Biochemist: The target is a glycosyltransferase from Klebsiella pneumoniae, possibly just one domain of it.

Its sequence is: MKNEIIILTRSLPMHNIGGMEVVCWDLCCALANKGYQITVLTTVLPEGARYDNIHGHLKVVPISNTIAGKYNKAWWVGTAEYLRSNMGKNIHAVISISAAGFSCLKYKNNFKNTKFIRQAHGTSYYEFF

The starting design, a 76-residue minibinder, is: MKTAADYLKKLKDPPLMLVEGEDEIEVIVKTEEDAKKAVKLLKKFYKDKYGKKAKFSISELDDPNGETRYHVQLDN

Modelled complex:
């Protein structure tokens, strides 16, 4: 039951913004194909956006009141609340793409057996991961 | 060549997080004062390195200890 991974990213290919979204999406699909249950927290999607759910192993959860491809207050609050509402679940990993999962870190100690991972691109420094 | 981190050395406190690339520049800082200063410094950095104007936005978030911090990001 506990092969669940939560992935946080501000954008996916279905946002049609460009950039590194394909790399993130390929990771999500690869993990889903290995049998993990993948939940991807992202910003609001365009109407009619579709994706392959890998036989129900992959779901995309857009956070309410966010702006496509950007971090706003609703993003920080909504992602933290999502993680808080999942306390007590046995989650294998929480993967932050760049800064996307920063606000979730305040609950890190509530998930004793969960790996908190930041995937970075380019030069970066990050005190809390 | 100077990096975004070099420009941000003028902040009162060192950044809590920095990501640098042409398509993605983000920094988290402790105070609103430093967030506003970071916008000015990063606009200058971007113009100096890429020869382009850049627009940045600021949002508030909690750090792991529940303290208010400020995220500065490059607008596309």
């Amino acid at each position: 039951m506990k092969n669940e991974i939560i992935i946080l990213t501000r954008s996916l290919p279905m946002h049609n913004i460009g950039g590194m979204e394909v790399v993130c999406w390929d990771l999500c699909c690869a993990l889903a194909n290995k049998g993990y249950q993948i939940t991807v927290l992202t910003t609001v999607l365009p109407e009619g956006a579709r994706y392959d759910n890998i036989h129900g192993h992959l779901k995309v959860v857009p956070i309410s009141n966010t702006i496509a491809g950007k971090y706003n207050k609703a993003w920080w609050v909504g992602t933290a609340e999502y993680l808080r509402s999942n306390m007590g679940k046995n989650i294998h990993a929480v993967i932050s793409i760049s800064a996307a999962g920063f606000s979730c870190l305040k609950y890190k100690n509530n998930f004793k057996n969960t790996k908190f991972i930041r995937q970075a691109h380019g030069t970066s420094y990050y005190e809390f991961f | 060549m100077k990096t975004a981190a070099d420009y941000l050395k003028k902040l009162k406190d060192p950044p809590l997080m920095l990501v640098e690339g042409e398509d993605e520049i983000e920094v988290i800082v402790k105070t609103e004062e430093d967030a506003k200063k970071a916008v000015k410094l990063l606009k200058k950095f971007y113009k100096d390195k890429y020869g382009k104007k850049a627009k940045f936005s600021i949002s508030e978030l909690d750090d792991p200890n529940g303290e208010t911090r400020y995220h500065v990001q490059l607008d596309n």

What is the site like?

Structural biologist: The target offers aromatic side chains, including Y71, W76, F102 and F128, alongside the positively charged R10, K70, K73 and K106. The binder meets them mainly with four strands. All the structures and binding effects here are computed estimates that experiments would have to confirm.

Biochemist: The binder's D62, on strand 3, forms a salt bridge with target K106. Good or bad for binding: D62F?

Structural biologist: Bad, by prediction, and the candidate has no reliable placement on the target. Phenylalanine cannot pair with lysine's charge, which may explain it. The starting design remains the current lead.

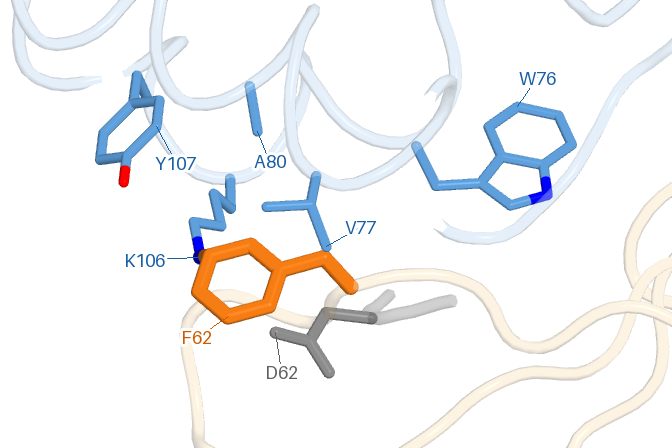
D62F, with the old side chain gray, the new one orange, and target residues W76, V77, A80, K106 and Y107 blue. Here and below, any dashes link polar atoms that lie close in one sampled model; the text counts only contacts that most of the models share.

Biochemist: On strand 4, the binder's H71 rests against target Y71 and W76. Is binding diminished in the H71T variant?

Structural biologist: Yes, predicted binding is diminished, and the docking becomes uncertain. Threonine branches right beside the backbone, a shape that may fit poorly against those rings.

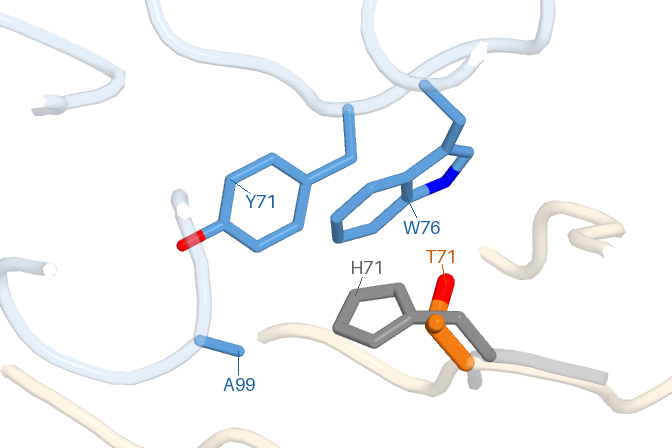
H71T with target Y71, W76 and A99.

Biochemist: Binder E60, on strand 3, only grazes target K73 and W76, while D62 pairs with target K106. What's the binding verdict on E60Q/D62S?

Structural biologist: Unfavorable: weaker predicted binding, with no dependable arrangement of the complex. Removing two negative charges near target lysines plausibly costs attraction, though I can't separate the changes.

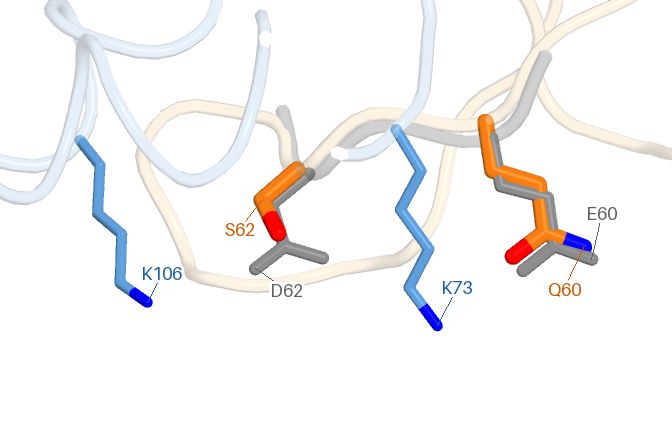
E60Q/D62S with target K73 and K106.

Biochemist: Binder E26, on strand 2, forms a salt bridge with target R10 and leans on target Y71. Changing it along with the lightly engaged E60, how does E26S/E60P look?

Structural biologist: Poor; modelled binding deteriorates, and the binder's position is unclear. Serine offers the tyrosine little surface, and proline may distort strand 3. Either could be responsible.

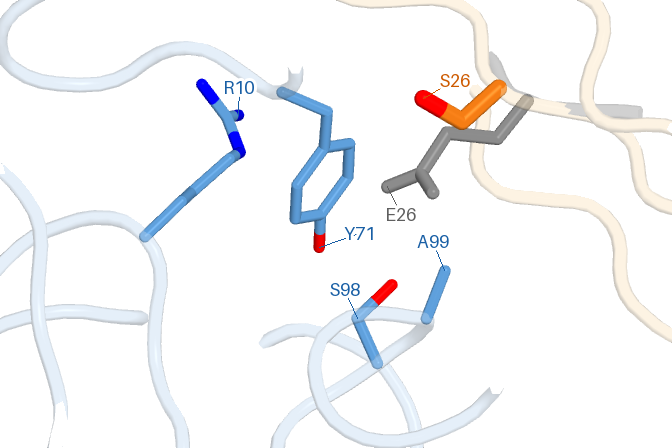
E26S with target R10, Y71, S98 and A99.

Biochemist: Also on strand 2, I28 contacts target F102. Is I28V good or bad for binding?

Structural biologist: Neither, as computed. Valine still reaches F102, so the extra carbon seems dispensable. The current lead keeps isoleucine.

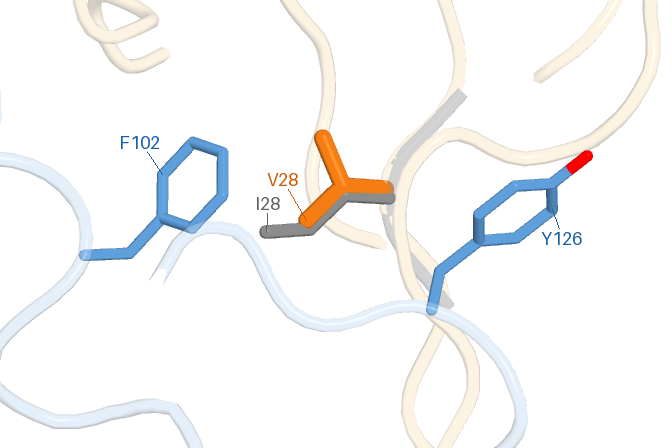
I28V with target F102 and Y126.

Biochemist: S59, on strand 3, touches target N72 and hydrogen-bonds to W76. Q73, on strand 4, lies against target Y71 and hydrogen-bonds to its backbone. Does S59K/Q73M diminish binding?

Structural biologist: Yes, predicted binding falls sharply, and no convincing complex emerges. Lysine is much longer than serine, and methionine lacks glutamine's amide, so both hydrogen bonds may be lost.

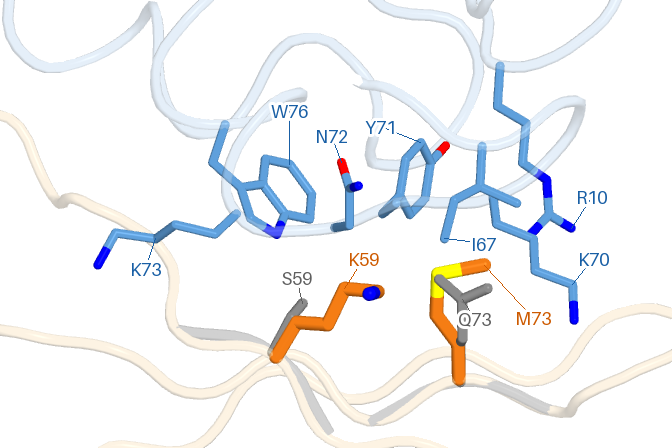
S59K/Q73M laid onto the earlier design's pose, with target R10, I67, K70, Y71, N72, K73 and W76.

Biochemist: The binder's loop residue P15 brushes target Y125, and L61, on strand 3, sits against target W76 and F102. What's the verdict on P15F/L61R?

Structural biologist: Very unfavorable: much weaker binding is expected, and the new contacts can't be assigned. I suspect the long, charged arginine suits that aromatic patch badly, but replacing proline could also disturb the loop.

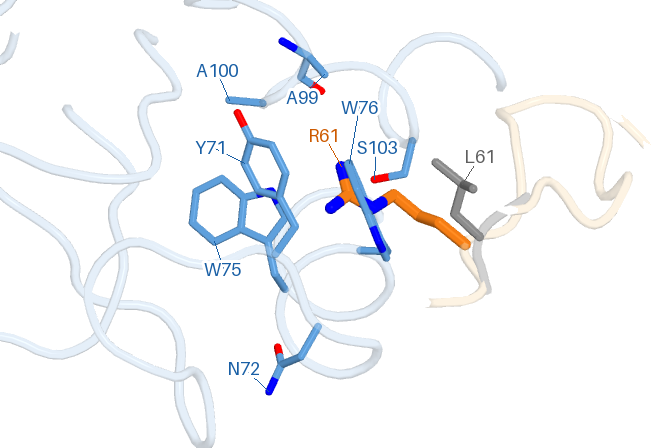
L61R laid onto the earlier design's pose, with target Y71, N72, W75, W76, A99, A100 and S103.

Biochemist: Binder L61 and H71 both touch target W76, with F102 and Y71 as their respective other partners. How does L61V/H71N look for binding?

Structural biologist: Promising: predicted binding improves, and this becomes the current lead. V61 retains target W76 and F102 and adds S103, while N71 keeps only W76. Binder E26 also gains hydrogen bonds to target Y71 and the A99 backbone, and nestles against A99. The smaller side chains may let the sheet settle closer, though neither earns the credit alone.

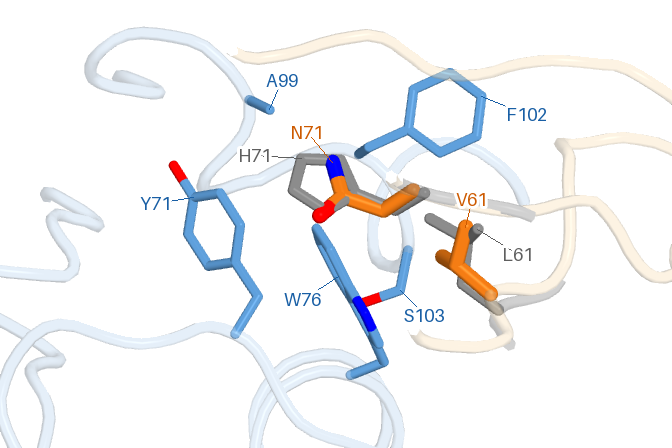
L61V/H71N with target Y71, W76, A99, F102 and S103.

Biochemist: L16, on strand 1, shares a backbone hydrogen bond with target E127 and touches F128. E22, in a binder loop, has no lasting target contact. Good or bad: L16I/E22R?

Structural biologist: Good, in the predictions, and both changes join the current lead. I16 keeps the hydrogen bond and fits against target F102, E127 and F128, while R22 stays unengaged. Isoleucine's preference for strands and its broader contact offer a likely reason, but an indirect effect of the charge reversal remains possible.

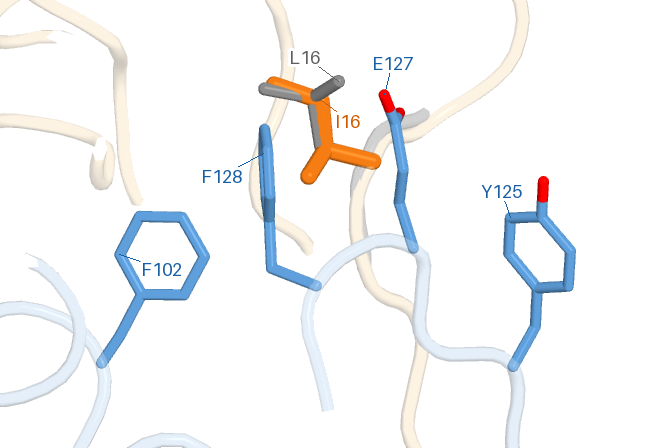
L16I with target F102, Y125, E127 and F128.

Biochemist: G21, on strand 1, scarcely meets target H121 and G122. Is binding diminished in the G21H variant?

Structural biologist: No, computed binding is about the same. Histidine lies against target M20, H121 and G122, but the added contact brings no evident benefit, so the glycine stays.

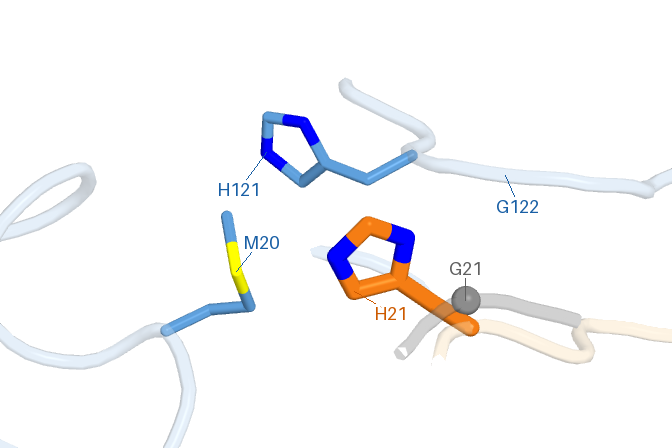
G21H with target M20, H121 and G122.

Biochemist: M17, on strand 1, contacts target A99 and Y126. Binder Q73 now hydrogen-bonds to the target backbone at both G69 and Y71. What's the verdict on M17W/Q73V?

Structural biologist: Unfavorable: far weaker predicted binding. W17 touches target A99 and R118, and V73 touches Y71 without either hydrogen bond. Binder I16 also loses its hold on target E127 and F128. Bulky tryptophan may displace strand 1, compounding the loss of the amide.

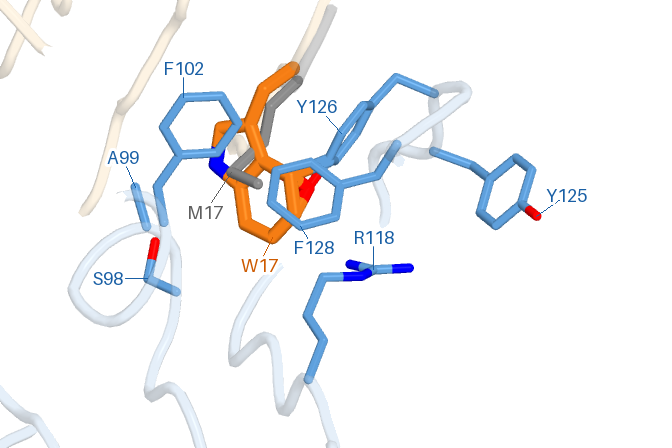
M17W with target S98, A99, F102, R118, Y125, Y126 and F128.

Biochemist: Binder I16 engages target F102, E127 and F128, whereas G21 just skims target H121 and G122. How does I16K/G21Q look?

Structural biologist: Very poor; modelled binding deteriorates greatly. K16 makes only glancing contact with target Y125, Y126 and E127. Q21 meets target H121, and binder D75 gains packing against target K70, but these probably cannot replace a hydrophobic side chain beside two phenylalanines.

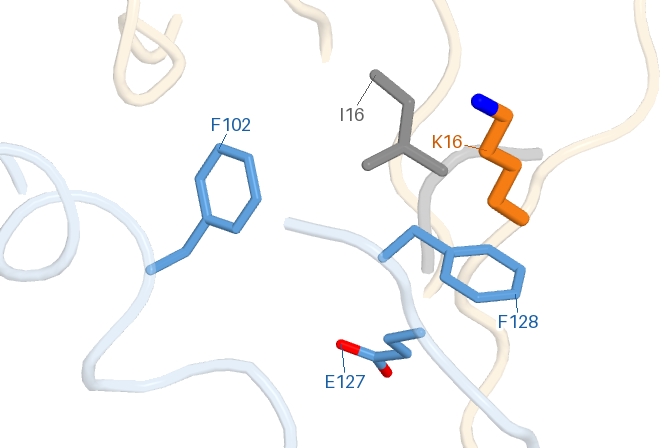
I16K with target F102, E127 and F128.

Biochemist: Binder V61 sits among target W76, F102 and S103. Good or bad for binding: V61I?

Structural biologist: Bad, by a large predicted margin, with no trustworthy docking. Isoleucine adds just one carbon, which suggests a tight space. Yet the equally large leucine fits in the starting design, so shape or the neighboring residues probably matter too.

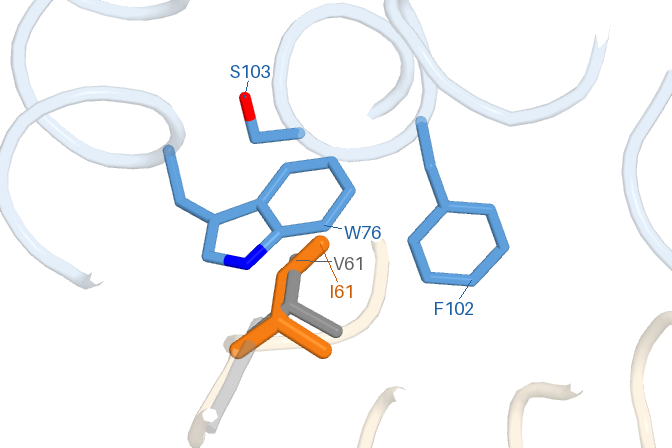
V61I with target W76, F102 and S103.

Biochemist: E20, on strand 1, pairs backbone to backbone with target T123, and the binder's loop residue D75 forms a salt bridge with target K70. Does E20Q/D75H diminish binding?

Structural biologist: Yes, severely in the predictions, which leave the binder's placement unresolved. Glutamine could make the same backbone bond, so the likelier cost is the salt bridge, or reduced negative charge facing a basic site.

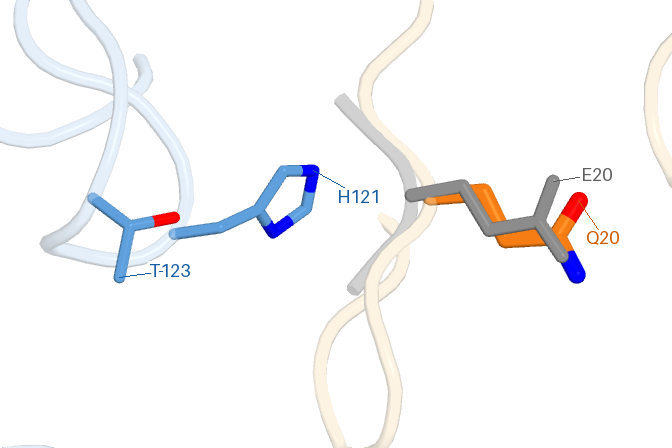
E20Q with target H121 and T123.

Biochemist: Binder I16 still contacts target F102, E127 and F128, and E26 bonds with target R10, Y71 and the A99 backbone. What's the verdict on I16L/E26W?

Structural biologist: Unfavorable: weaker computed binding. L16 retains only target F128, and W26 lies against R10 and Y71. Binder D62 gains packing with target K106, but hydrogen bonds from binder E24 to target S98 and from Q73 to target G69 disappear. Tryptophan may be too bulky, and the return to leucine may also contribute.

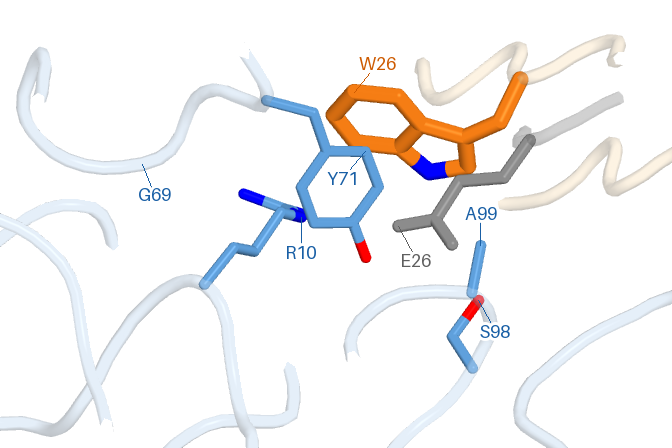
E26W with target R10, G69, Y71, S98 and A99.

Biochemist: Besides its salt bridge and hydrogen bonds, binder E26 presses against target Y71 and A99. How does E26L look for binding?

Structural biologist: Very promising: predicted binding improves greatly, making this the current lead. Leucine gives up the polar bonds but keeps the packing. Binder E24, D62 and P64 gain packing against target R10, K106 and F102, respectively, although binder I16, D63 and Q73 lose contacts with target E127, F128 and G69. This spot apparently prefers a medium-sized nonpolar group, perhaps because glutamate's bonds don't repay the cost of stripping water from its charge.

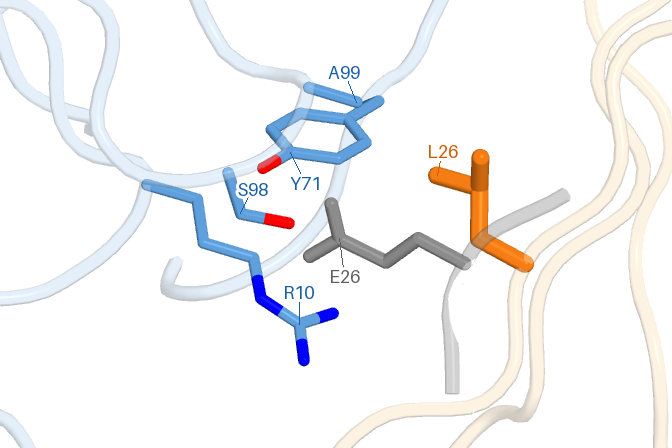
E26L with target R10, Y71, S98 and A99.

Biochemist: E24, on strand 2, now rests against target R10 and hydrogen-bonds to S98. Binder D62 has both packing and a salt bridge with target K106. Good or bad: E24D/D62E?

Structural biologist: Bad, as modelled, so neither is kept. D24 forms a salt bridge with R10 but loses S98, E62 keeps only its salt bridge, and binder P64 leaves target F102. With the charges unchanged, side-chain length probably matters at one or both positions.

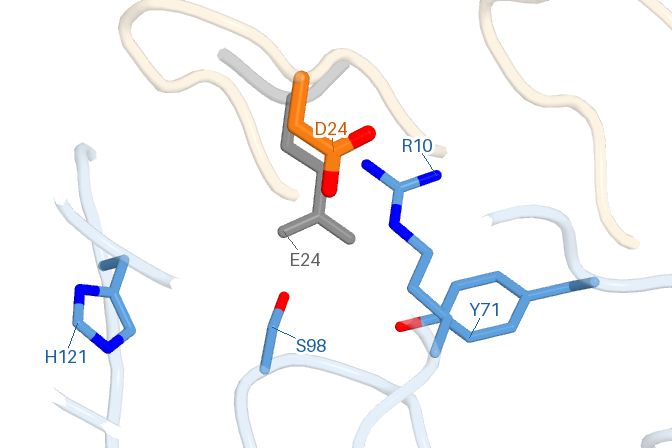
E24D with target R10, Y71, S98 and H121.

Biochemist: Which design comes out best overall?

Structural biologist: The one carrying L16I/E22R/E26L/L61V/H71N, which has a confidently modelled interface and is predicted to bind far better than the start.

Its sequence is: MKTAADYLKKLKDPPIMLVEGRDEILVIVKTEEDAKKAVKLLKKFYKDKYGKKAKFSISEVDDPNGETRYNVQLDN

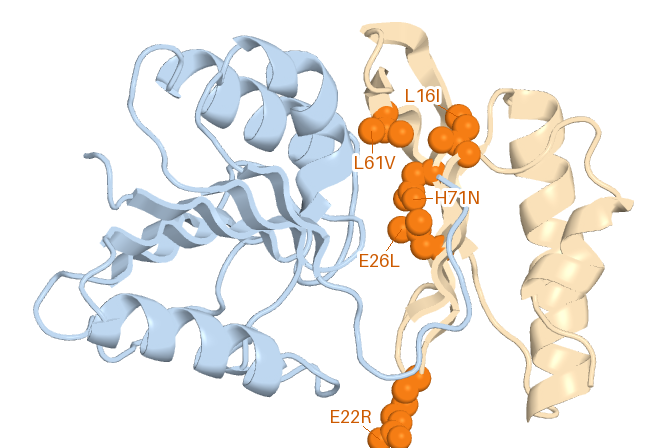
The whole final complex, with the target pale blue, the binder pale orange, and side chains that differ from the start as orange spheres.

Biochemist: So what does this target want from a binder?

Structural biologist: The predictions favor closely fitted, nonpolar side chains of modest size: binder L26 against target Y71 and A99, V61 against target W76, F102 and S103, M17 against target A99 and R118, and I16 and I28 against target F102. Valine also serves at 28. Leucine at 26 is the only gain traced to a single change, since I16 arrives with R22, and V61 with N71, which touches target W76.

Around that core, they favor keeping the binder's hydrogen-bonding S59, Q73 and E24, and acidic residues near target lysines, as with D62 at K106 and E60 at K73.

They argue against phenylalanine at binder position 62, threonine at 71 and isoleucine at 61. Less certainly, because the changes come in pairs, they discourage positive charge at 16 or 61 and tryptophan at 17 or 26. Fit appears to matter more than simply adding contacts, and even a salt bridge can be worth trading for a well-matched hydrophobic side chain.